A phenylalanine on a loop of ornithine monooxygenase, our target from Bacilli, sits among hydrophobic side chains from two helices of a 77-residue minibinder. All structures and binding effects described here are computed by a prediction model, not measured.

The target sequence, possibly one domain of the enzyme: MIFELTIQVRVKDINEGIRWYQTFLNKSPDFIPHEGIAEWEIIPGCWLQVAEGDPGEGSGPLRLGVPDIAFERERLVRDLHIENFKIYSREEVPVKWGTFADPWGNLLGFFEYLDKTEEKERIKTLSGNQPPSYSNERTLKEKEPNF

The starting binder: PTLLEQLIQTAEIVLPQLKARAKSKKISKKQAAEAAKEAKRLQQMINLGKKFIKEKASDRKIRLMNRAFPLFFMSLN

Predicted complex (target, then binder):
Amino acid sequence: MIFELTIQVRVKDINEGIRWYQTFLNKSPDFIPHEGIAEWEIIPGCWLQVAEGDPGEGSGPLRLGVPDIAFERERLVRDLHIENFKIYSREEVPVKWGTFADPWGNLLGFFEYLDKTEEKERIKTLSGNQPPSYSNERTLKEKEPNF
Amino acid sequence: PTLLEQLIQTAEIVLPQLKARAKSKKISKKQAAEAAKEAKRLQQMINLGKKFIKEKASDRKIRLMNRAFPLFFMSLN
């Protein structure tokens, strides 16, 4: 299940970019982590980054949060014949990630949080906007901690 | 440690690697200049994350940093 996305667009001047996208989105940035990026959560779990850079390089990659990159990679290699992209993992970095291209050269990516408790809480928060299922799963979760 | 504290600890390990890359003669001048920008921007994120911890910032602000650090790390490739 995809539970988060982020897309980056590049602008030559970050201040002009922020002004343009504030007007376009009718909303100030939700966060500016450093001088070269501004971010909006356009809808829950769906983010736009406006980043200082070369607009001729296009937009992207589109990054999708998934619970298991290796599972998704195996599926896409099988079903879409994409290249068997490398999954990056560093000991102290709390995500695994990988980047690949579609047949037309558009960059796509996955990321996976290593802390599965934090990931489950994030998925629960984002999924809270969906109607309840007709199943009886409520009984088990209401009687035990969700950690 | 909290997730934000762990992310800052990771950033503190990565930062000197970026600074060393910015001074390397084994890569192009363009690549070295990019590493210098990345180092400056990572330092800004570390400073902001530490500020949020010191202020006992809202859960929203903490989540913003918790998302921003992994995205930054992923962009270094």
């Amino acid at each position: 299940m995809i539970f988060e996305l982020t897309i980056q667009v590049r602008v030559k001047d970050i201040n002009e970019g922020i002004r343009w996208y504030q007007t376009f989105l009718n909303k100030s940035p939700d966060f500016i982590p450093h001088e070269g990026i501004a971010e909006w959560e356009i809808i829950p779990g769906c983010w736009l980054q406006v980043a200082e850079g070369d607009p001729g390089e296009g937009s992207g990659p589109l990054r999708l949060g998934v619970p298991d990159i290796a599972f998704e990679r195996e599926r896409l290699v099988r079903d879409l014949h994409i290249e068997n992209f490398k999954i990056y993992s560093r000991e102290e970095v709390p995500v695994k990630w990988g980047t690949f291209a579609d047949p037309w050269g558009n960059l796509l990516g996955f990321f996976e949080y290593l802390d599965k408790t934090e990931e489950k809480e994030r998925i629960k928060t984002l999924s809270g906007n969906q109607p309840p299922s007709y199943s009886n799963e409520r009984t088990l979760k209401e009687k035990e901690p969700n950690f | 440690p909290t997730l934000l504290e762990q992310l800052i600890q990771t950033a503190e390990i990565v930062l000197p690697q970026l600074k060393a890359r910015a001074k390397s003669k084994k890569i192009s001048k363009k690549q070295a200049a990019e590493a210098a920008k990345e180092a400056k921007r990572l330092q800004q994120m570390i400073n902001l994350g530490k500020k949020f911890i010191k202020e006992k910032a809202s859960d929203r602000k903490i989540r913003l940093m918790n998302r921003a650090f992994p995205l930054f790390f992923m962009s270094l490739n």

That phenylalanine is the target's Phe31, surrounded by binder Leu48, Phe52, Leu64, Met65 and Ala68. Binder helix 2 also follows the target loop through Pro33, His34 and Glu35. Helix 3 crosses strands bearing the target's Thr6, Trp47 and Phe111, while helix 1 meets its Glu92 and Pro94. Every edit is to the binder and is made on the best design so far, initially the starting sequence.

In trial 1, editing the binder by Thr10Phe + Met74Val + Ser75Pro is predicted to make it bind far less strongly. The model cannot place the variant reliably, so we reason from the old contacts. Binder Thr10 hydrogen-bonds to the backbone of target Glu92, and Met74 lies against target Val95, Trp97 and Phe111. Valine may be too short for that patch, and proline may distort the end of helix 3, but these effects cannot be separated.

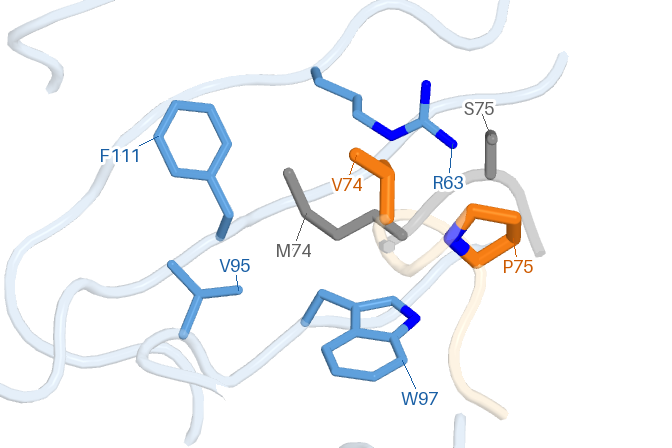
Met74Val + Ser75Pro laid onto the earlier pose near target Arg63, Val95, Trp97 and Phe111, with old side chains gray, new ones orange and target residues blue. In every panel, a dashed line is a polar contact in that particular model; the text counts only contacts that most of the models share.

If Ala36Lys + Ser75Asn is introduced in trial 2, the predicted verdict is essentially no change. Binder position 36, on helix 2, stays clear of the target. Asn75 hydrogen-bonds to target Arg63, which serine only grazes, yet an added bond need not bring a net gain. Neither edit is kept.

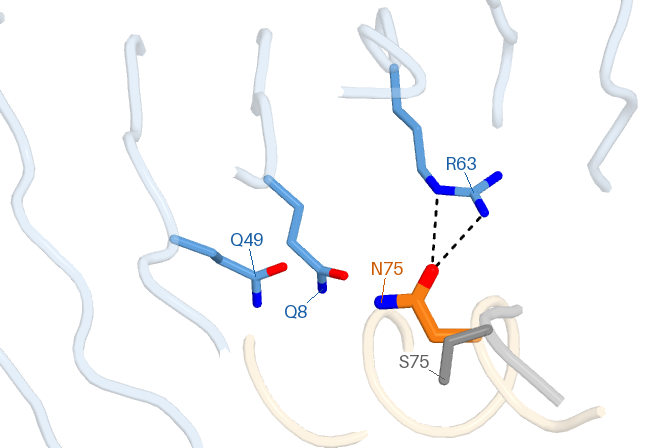
Ser75Asn with target Gln8, Gln49 and Arg63.

The sequence containing Leu64Phe + Arg67Ala + Ala68Lys, trial 3, is expected to bind much more loosely. No dependable pose emerges. On helix 3, binder Arg67 normally hydrogen-bonds to target Thr6, pairs with Glu39 and rests on Trp47, and alanine can replace little of that. Lysine at 68 also brings bulk and charge to where a methyl group meets target Phe31 and Pro33. Either could be costly.

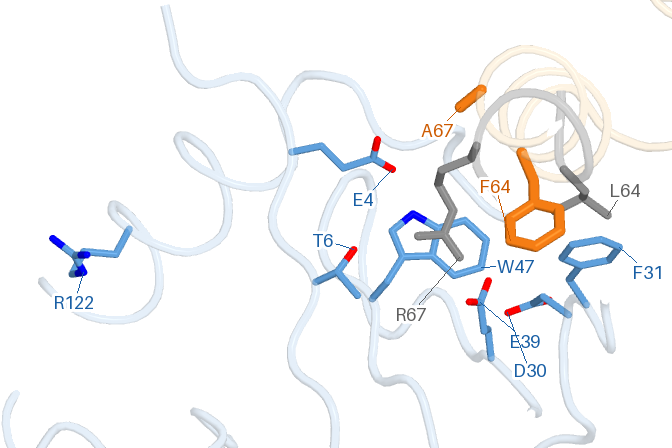
Leu64Phe + Arg67Ala with target Thr6, Phe31, Glu39 and Trp47.

In trial 4, the modelled interaction between the target and the Arg67Val + Ser75Gln variant suffers badly. The binder's placement is again uncertain. Valine has neither the reach nor the charge to engage target Glu39. Since binder position 75 has already accepted an amide, losing Arg67 is the likelier cause.

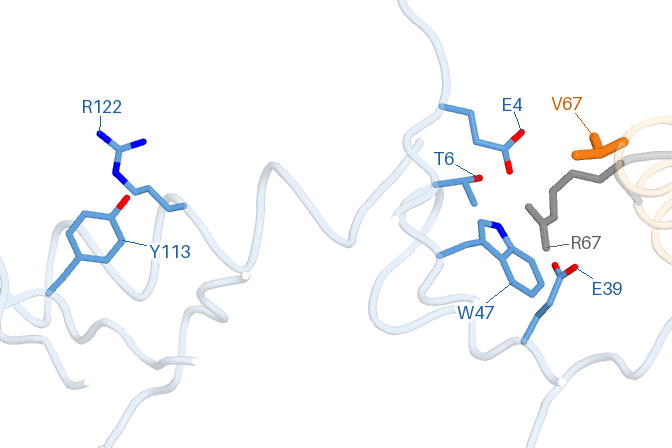
Arg67Val with target Glu4, Thr6, Glu39 and Trp47.

Edited by Arg41Val + Phe73Pro in trial 5, the binder is predicted to bind far less strongly. It has no trustworthy pose. Arg41, on helix 2, had lain against target His34 and formed salt bridges with Glu35 and Glu52, while binder Phe73 had covered target Val93. Proline lacks the backbone NH that a helix uses, so damage to helix 3 may compound the lost contacts.

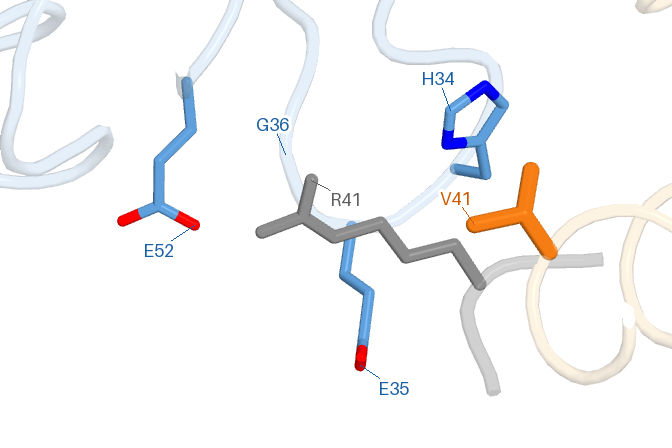
Arg41Val with target His34, Glu35, Gly36 and Glu52.

With Phe52Ala + Leu64Phe introduced in trial 6, the computed verdict is little change. Binder position 52 lets go of target Phe31, but Phe64 retains Phe31 and Trp47 and adds Asp30. One ring may compensate for the other. This tolerance also turns suspicion in trial 3 toward binder positions 67 and 68. The starting design stays.

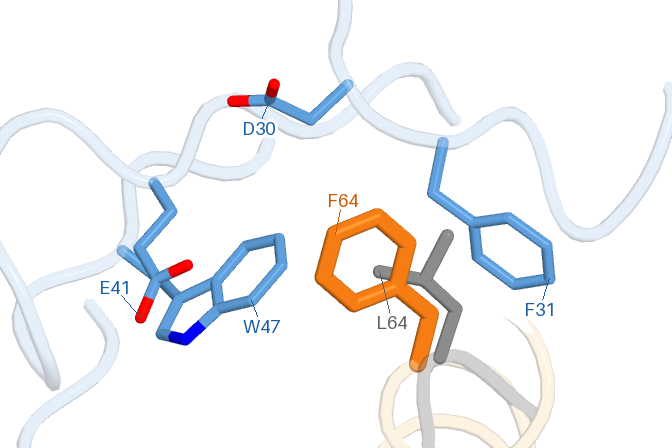
Leu64Phe with target Asp30, Phe31, Glu41 and Trp47.

The sequence containing Thr10Val + Leu71His + Ser75Asn, trial 7, is predicted to bind more tightly. Binder Val10 gives up threonine's hydrogen bond but still touches target Glu92, and Asn75 again bonds to target Arg63. On helix 3, His71 keeps leucine's contact with target Thr6, adds Phe111, and hydrogen-bonds to Glu4 and Tyr113. A polar ring suits such a mixed surface and is a plausible source of the gain, though it is not tested alone. All three edits enter the best design so far.

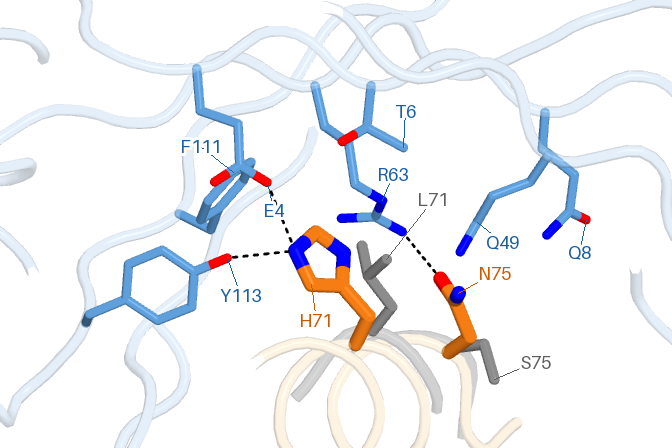
Leu71His + Ser75Asn with target Glu4, Thr6, Arg63, Phe111 and Tyr113.

In trial 8, the predicted interaction with the Met65Glu + Met74Ile variant suffers severely. The model settles on no clear arrangement. Glutamate puts a charge where binder Met65 touches target Phe31. Isoleucine at 74, like valine earlier, branches close to the backbone and may not follow methionine's path along target Val95, Trp97 and Phe111.

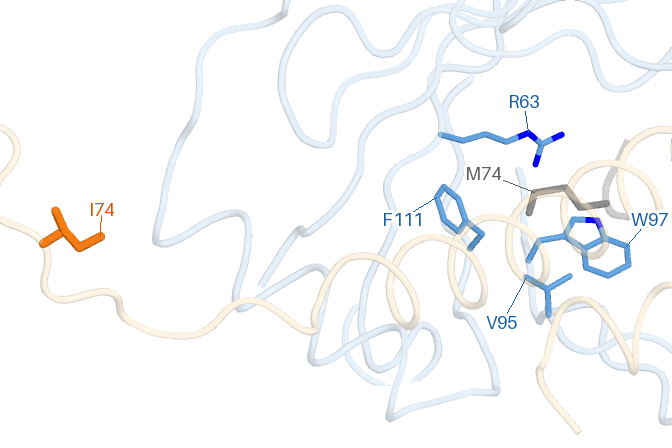
Met74Ile laid onto the earlier pose near target Arg63, Val95, Trp97 and Phe111.

If the binder is edited by Lys51Leu + Leu64Gln in trial 9, it is expected to bind much less strongly. Its position on the target becomes doubtful. Binder Lys51, on helix 2, has no lasting target contact to lose, so the simpler reading is that a polar amide at 64 poorly suits the target's Phe31 and Trp47.

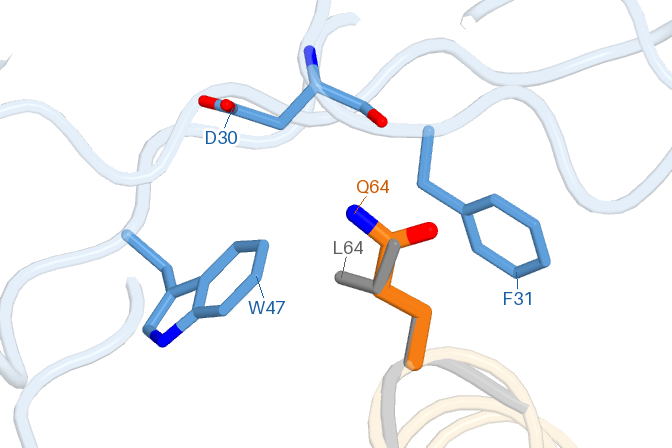
Leu64Gln laid onto the earlier pose near target Asp30, Phe31 and Trp47.

When trial 10 introduces Leu48Tyr + His71Gln, the predicted verdict is heavy impairment. No reliable complex results. Tyrosine may crowd the space that binder Leu48 fills beside target Phe31 and Pro33. Glutamine at 71 can still hydrogen-bond, but has no ring to lay against target Thr6 and Phe111.

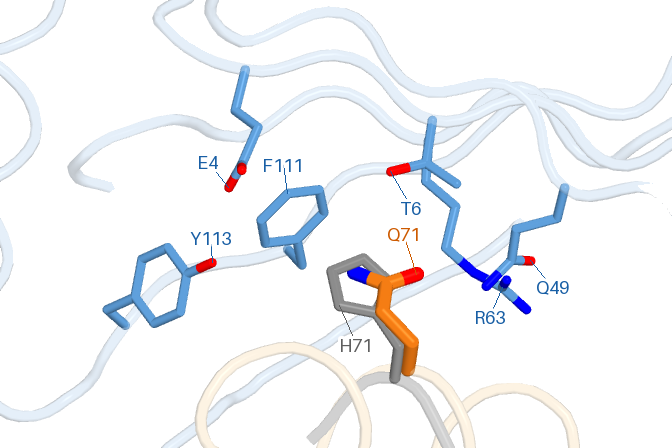
His71Gln with target Glu4, Thr6, Phe111 and Tyr113.

The sequence containing Lys40Met + Arg67Thr, trial 11, binds far more loosely in the model. Its pose is unresolved. The edits remove the charges with which binder Lys40 pairs with target Glu35, and Arg67 with target Glu39 and, in the best design so far, Glu4. Alanine, valine and threonine at 67 all accompany large losses, suggesting that this acidic patch favors a long, positive side chain.

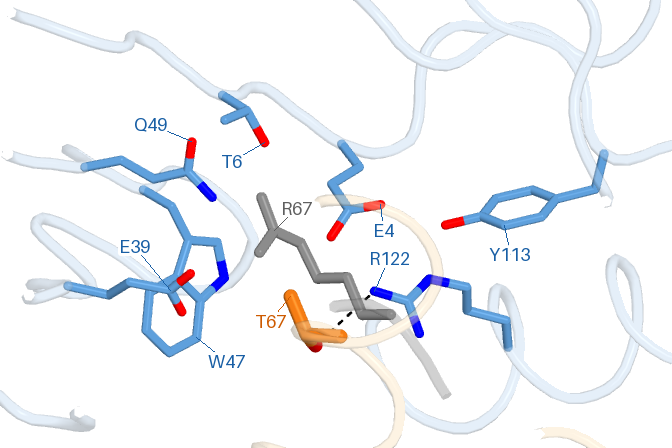
Arg67Thr with target Glu4, Thr6, Glu39 and Trp47.

In trial 12, the computed interaction with the Gln17Lys + Leu64Arg variant suffers greatly. Binder Lys17, on helix 1, stays off the target, where glutamine had brushed Arg90. Arg64 gains a salt bridge and a backbone hydrogen bond with target Asp30 and keeps Phe31, but leaves Trp47. Meanwhile binder Arg60 loses its bridge to Asp30, and Arg67 and His71 lose their polar links to target Glu4. The new ion pair apparently displaces an existing one at the expense of hydrophobic contact.

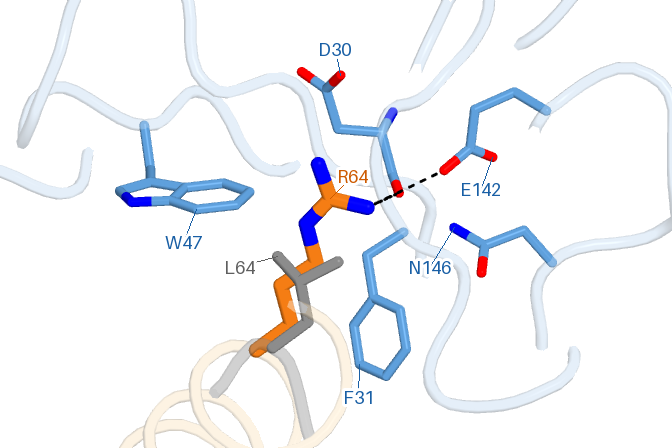
Leu64Arg with target Asp30, Phe31 and Trp47.

Editing by Leu64Glu + Pro70His in trial 13 is predicted to make the binder bind far less strongly. The model offers no firm placement. Glu64 would put a negative charge beside the target's aromatic rings and acidic Asp30. Histidine at 70 also replaces a compact, nonpolar contact with target Val95 and Tyr113, and may share the blame.

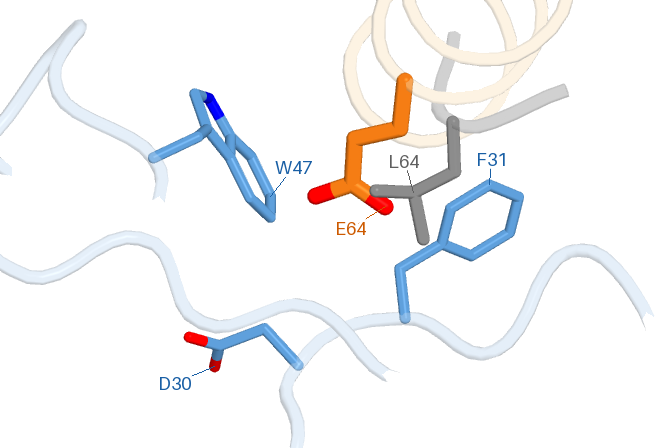
Leu64Glu with target Asp30, Phe31 and Trp47.

If Met45Leu + Lys51Phe + Leu64Met is introduced in trial 14, the expected verdict is severe impairment. The pose is too uncertain to read. Binder Met45 had touched target Pro33 and His34, and both its replacement and the one at 64 preserve hydrophobicity. Shape may matter, or Phe51 may disturb the binder itself; the contacts do not explain the size of this loss.

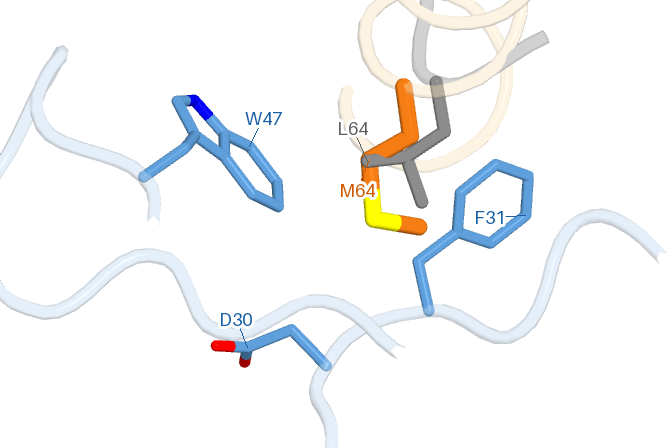
Leu64Met with target Asp30, Phe31 and Trp47.

The sequence containing Arg41Leu + Lys51Asp, trial 15, is predicted to bind more loosely. Binder Leu41 lies against target His34 and Glu35 but cannot keep arginine's salt bridge with Glu52, and binder Lys40 no longer nestles against Glu35. Asp51 makes no steady contact, although it makes the binder less positive opposite an acidic surface. Both edits could contribute.

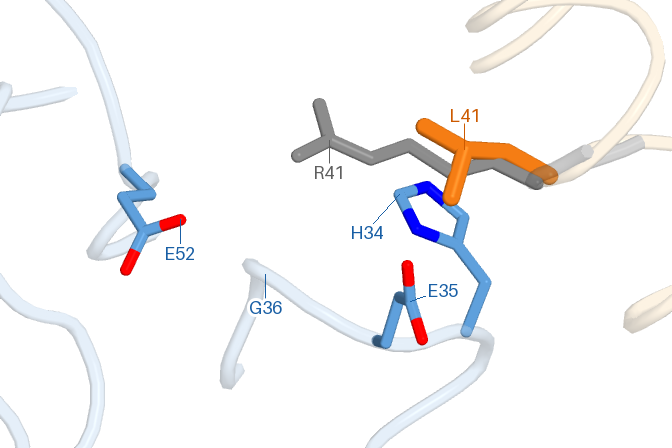
Arg41Leu with target His34, Glu35, Gly36 and Glu52.

In trial 16, the modelled interaction with the Gln44Arg + Leu64Met variant suffers. Binder Gln44, on helix 2, hydrogen-bonds to both the backbone and side chain of target Glu35. Arginine only skims this loop, and Lys40 loses its salt bridge to Glu35 too. Met64 keeps target Phe31 and Trp47 and adds Asp30, so position 44 is the likelier problem. An opposite charge is evidently no sure substitute for a well-placed amide.

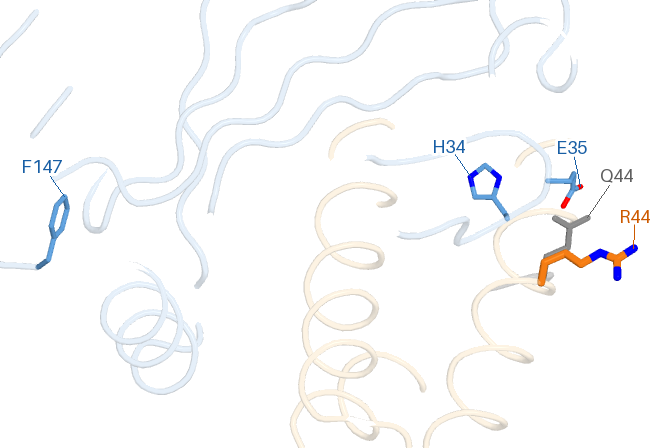
Gln44Arg with target His34, Glu35 and Phe147.

Edited by Arg41Pro + Leu48Gln in trial 17, the binder is expected to bind much less strongly. Pro41 still touches target His34, but loses the link to Glu52 and probably strains helix 2. Gln48 stays on target Phe31 and exchanges nonpolar contact with Pro33 for hydrogen bonds to the backbone of Ile32 and Pro33. Such bonds may simply replace those the backbone makes with water.

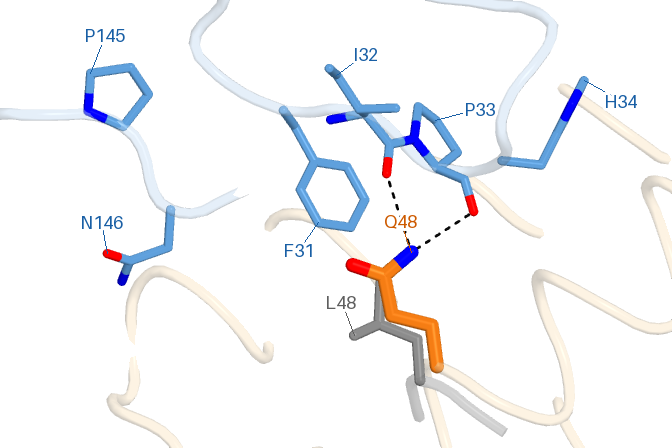
Leu48Gln with target Phe31, Ile32, Pro33 and His34.

With Gln6Lys + Arg41Tyr introduced in trial 18, the predicted verdict is improvement. Binder position 6, on helix 1, has no steady target contact before or after. Tyr41 spreads along target His34, Glu35 and Gly36 and hydrogen-bonds to Glu52, while binder Lys37 takes up a salt bridge with that glutamate. Unlike valine, leucine or proline, tyrosine offers a broad face and a polar tip, which may explain the gain. Both edits are carried forward.

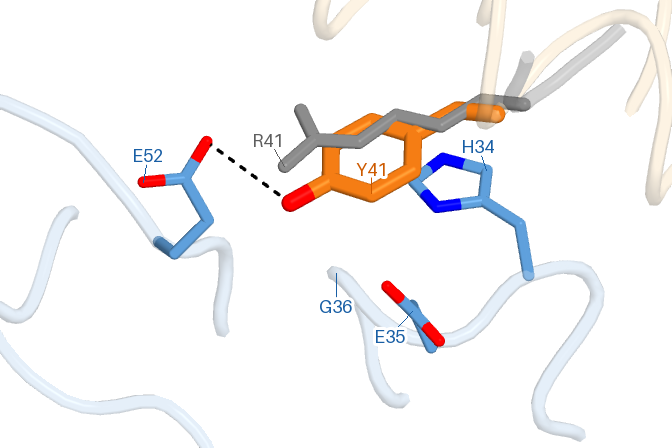
Arg41Tyr with target His34, Glu35, Gly36 and Glu52.

The sequence containing Asn66Glu + Pro70Ile, trial 19, is predicted to bind far more tightly. Binder Glu66 stays clear of the target, where asparagine had grazed Glu118. Ile70 keeps target Val95 and trades Tyr113 for Pro94, and removing proline may steady helix 3. Helix 1 also changes partners: Leu7 moves from target Pro94 to Val93, and Lys6 now pairs with target Glu92, although Lys37 loses its bridge. Ile70 is the more obvious contributor, but is not isolated. Both edits are kept.

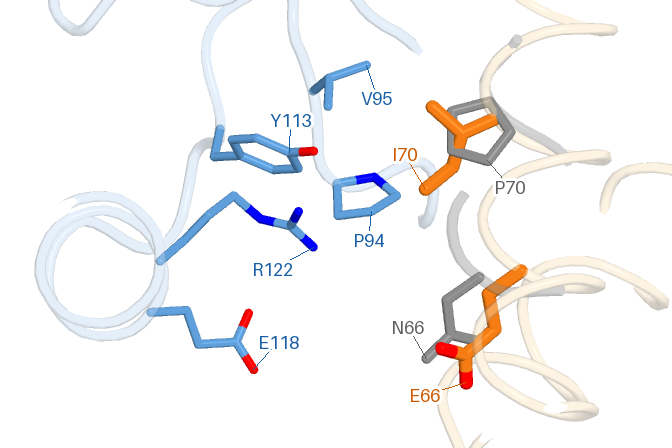
Asn66Glu + Pro70Ile with target Pro94, Val95, Tyr113 and Glu118.

This design is the best overall, with a confidently modelled interface and much stronger predicted binding than the start. It carries Gln6Lys + Thr10Val + Arg41Tyr + Asn66Glu + Pro70Ile + Leu71His + Ser75Asn.

Its sequence: PTLLEKLIQVAEIVLPQLKARAKSKKISKKQAAEAAKEAKYLQQMINLGKKFIKEKASDRKIRLMERAFIHFFMNLN

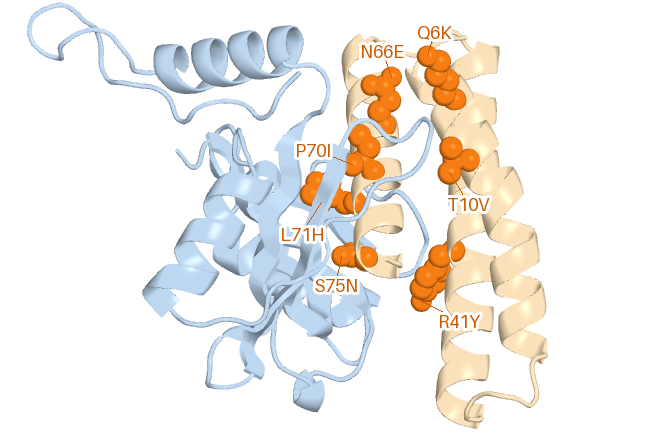
The whole final complex, target pale blue and binder pale orange, with side chains that differ from the start as orange spheres.

What does this target want? Every trial combines edits, so assignments to single positions are inferences. Around target Phe31 and Trp47, the predictions favor a hydrophobic cluster of binder Leu48, Leu64, Met65 and a small Ala68, with Phe64 tolerated when 52 is alanine. They favor Arg67 for target Thr6 and Glu39, and Lys40, Tyr41, Gln44 and Met45 along the target loop from Pro33 to Gly36. Binder Ile70 and Met74 supply nonpolar cover for target Pro94, Val95, Trp97 and Phe111, with His71 beside Thr6 and Phe111. The side-chain hydrogen bonds first seen for Tyr41 and His71 are absent from the final model, so the fit of their rings may matter more.

The predictions disfavor polar or charged side chains in the hydrophobic cluster, short replacements for binder Arg67, branched ones for Met74, arginine at 44, and proline in the contacting helices. They favor a new hydrogen bond or salt bridge only where the surrounding fit is preserved.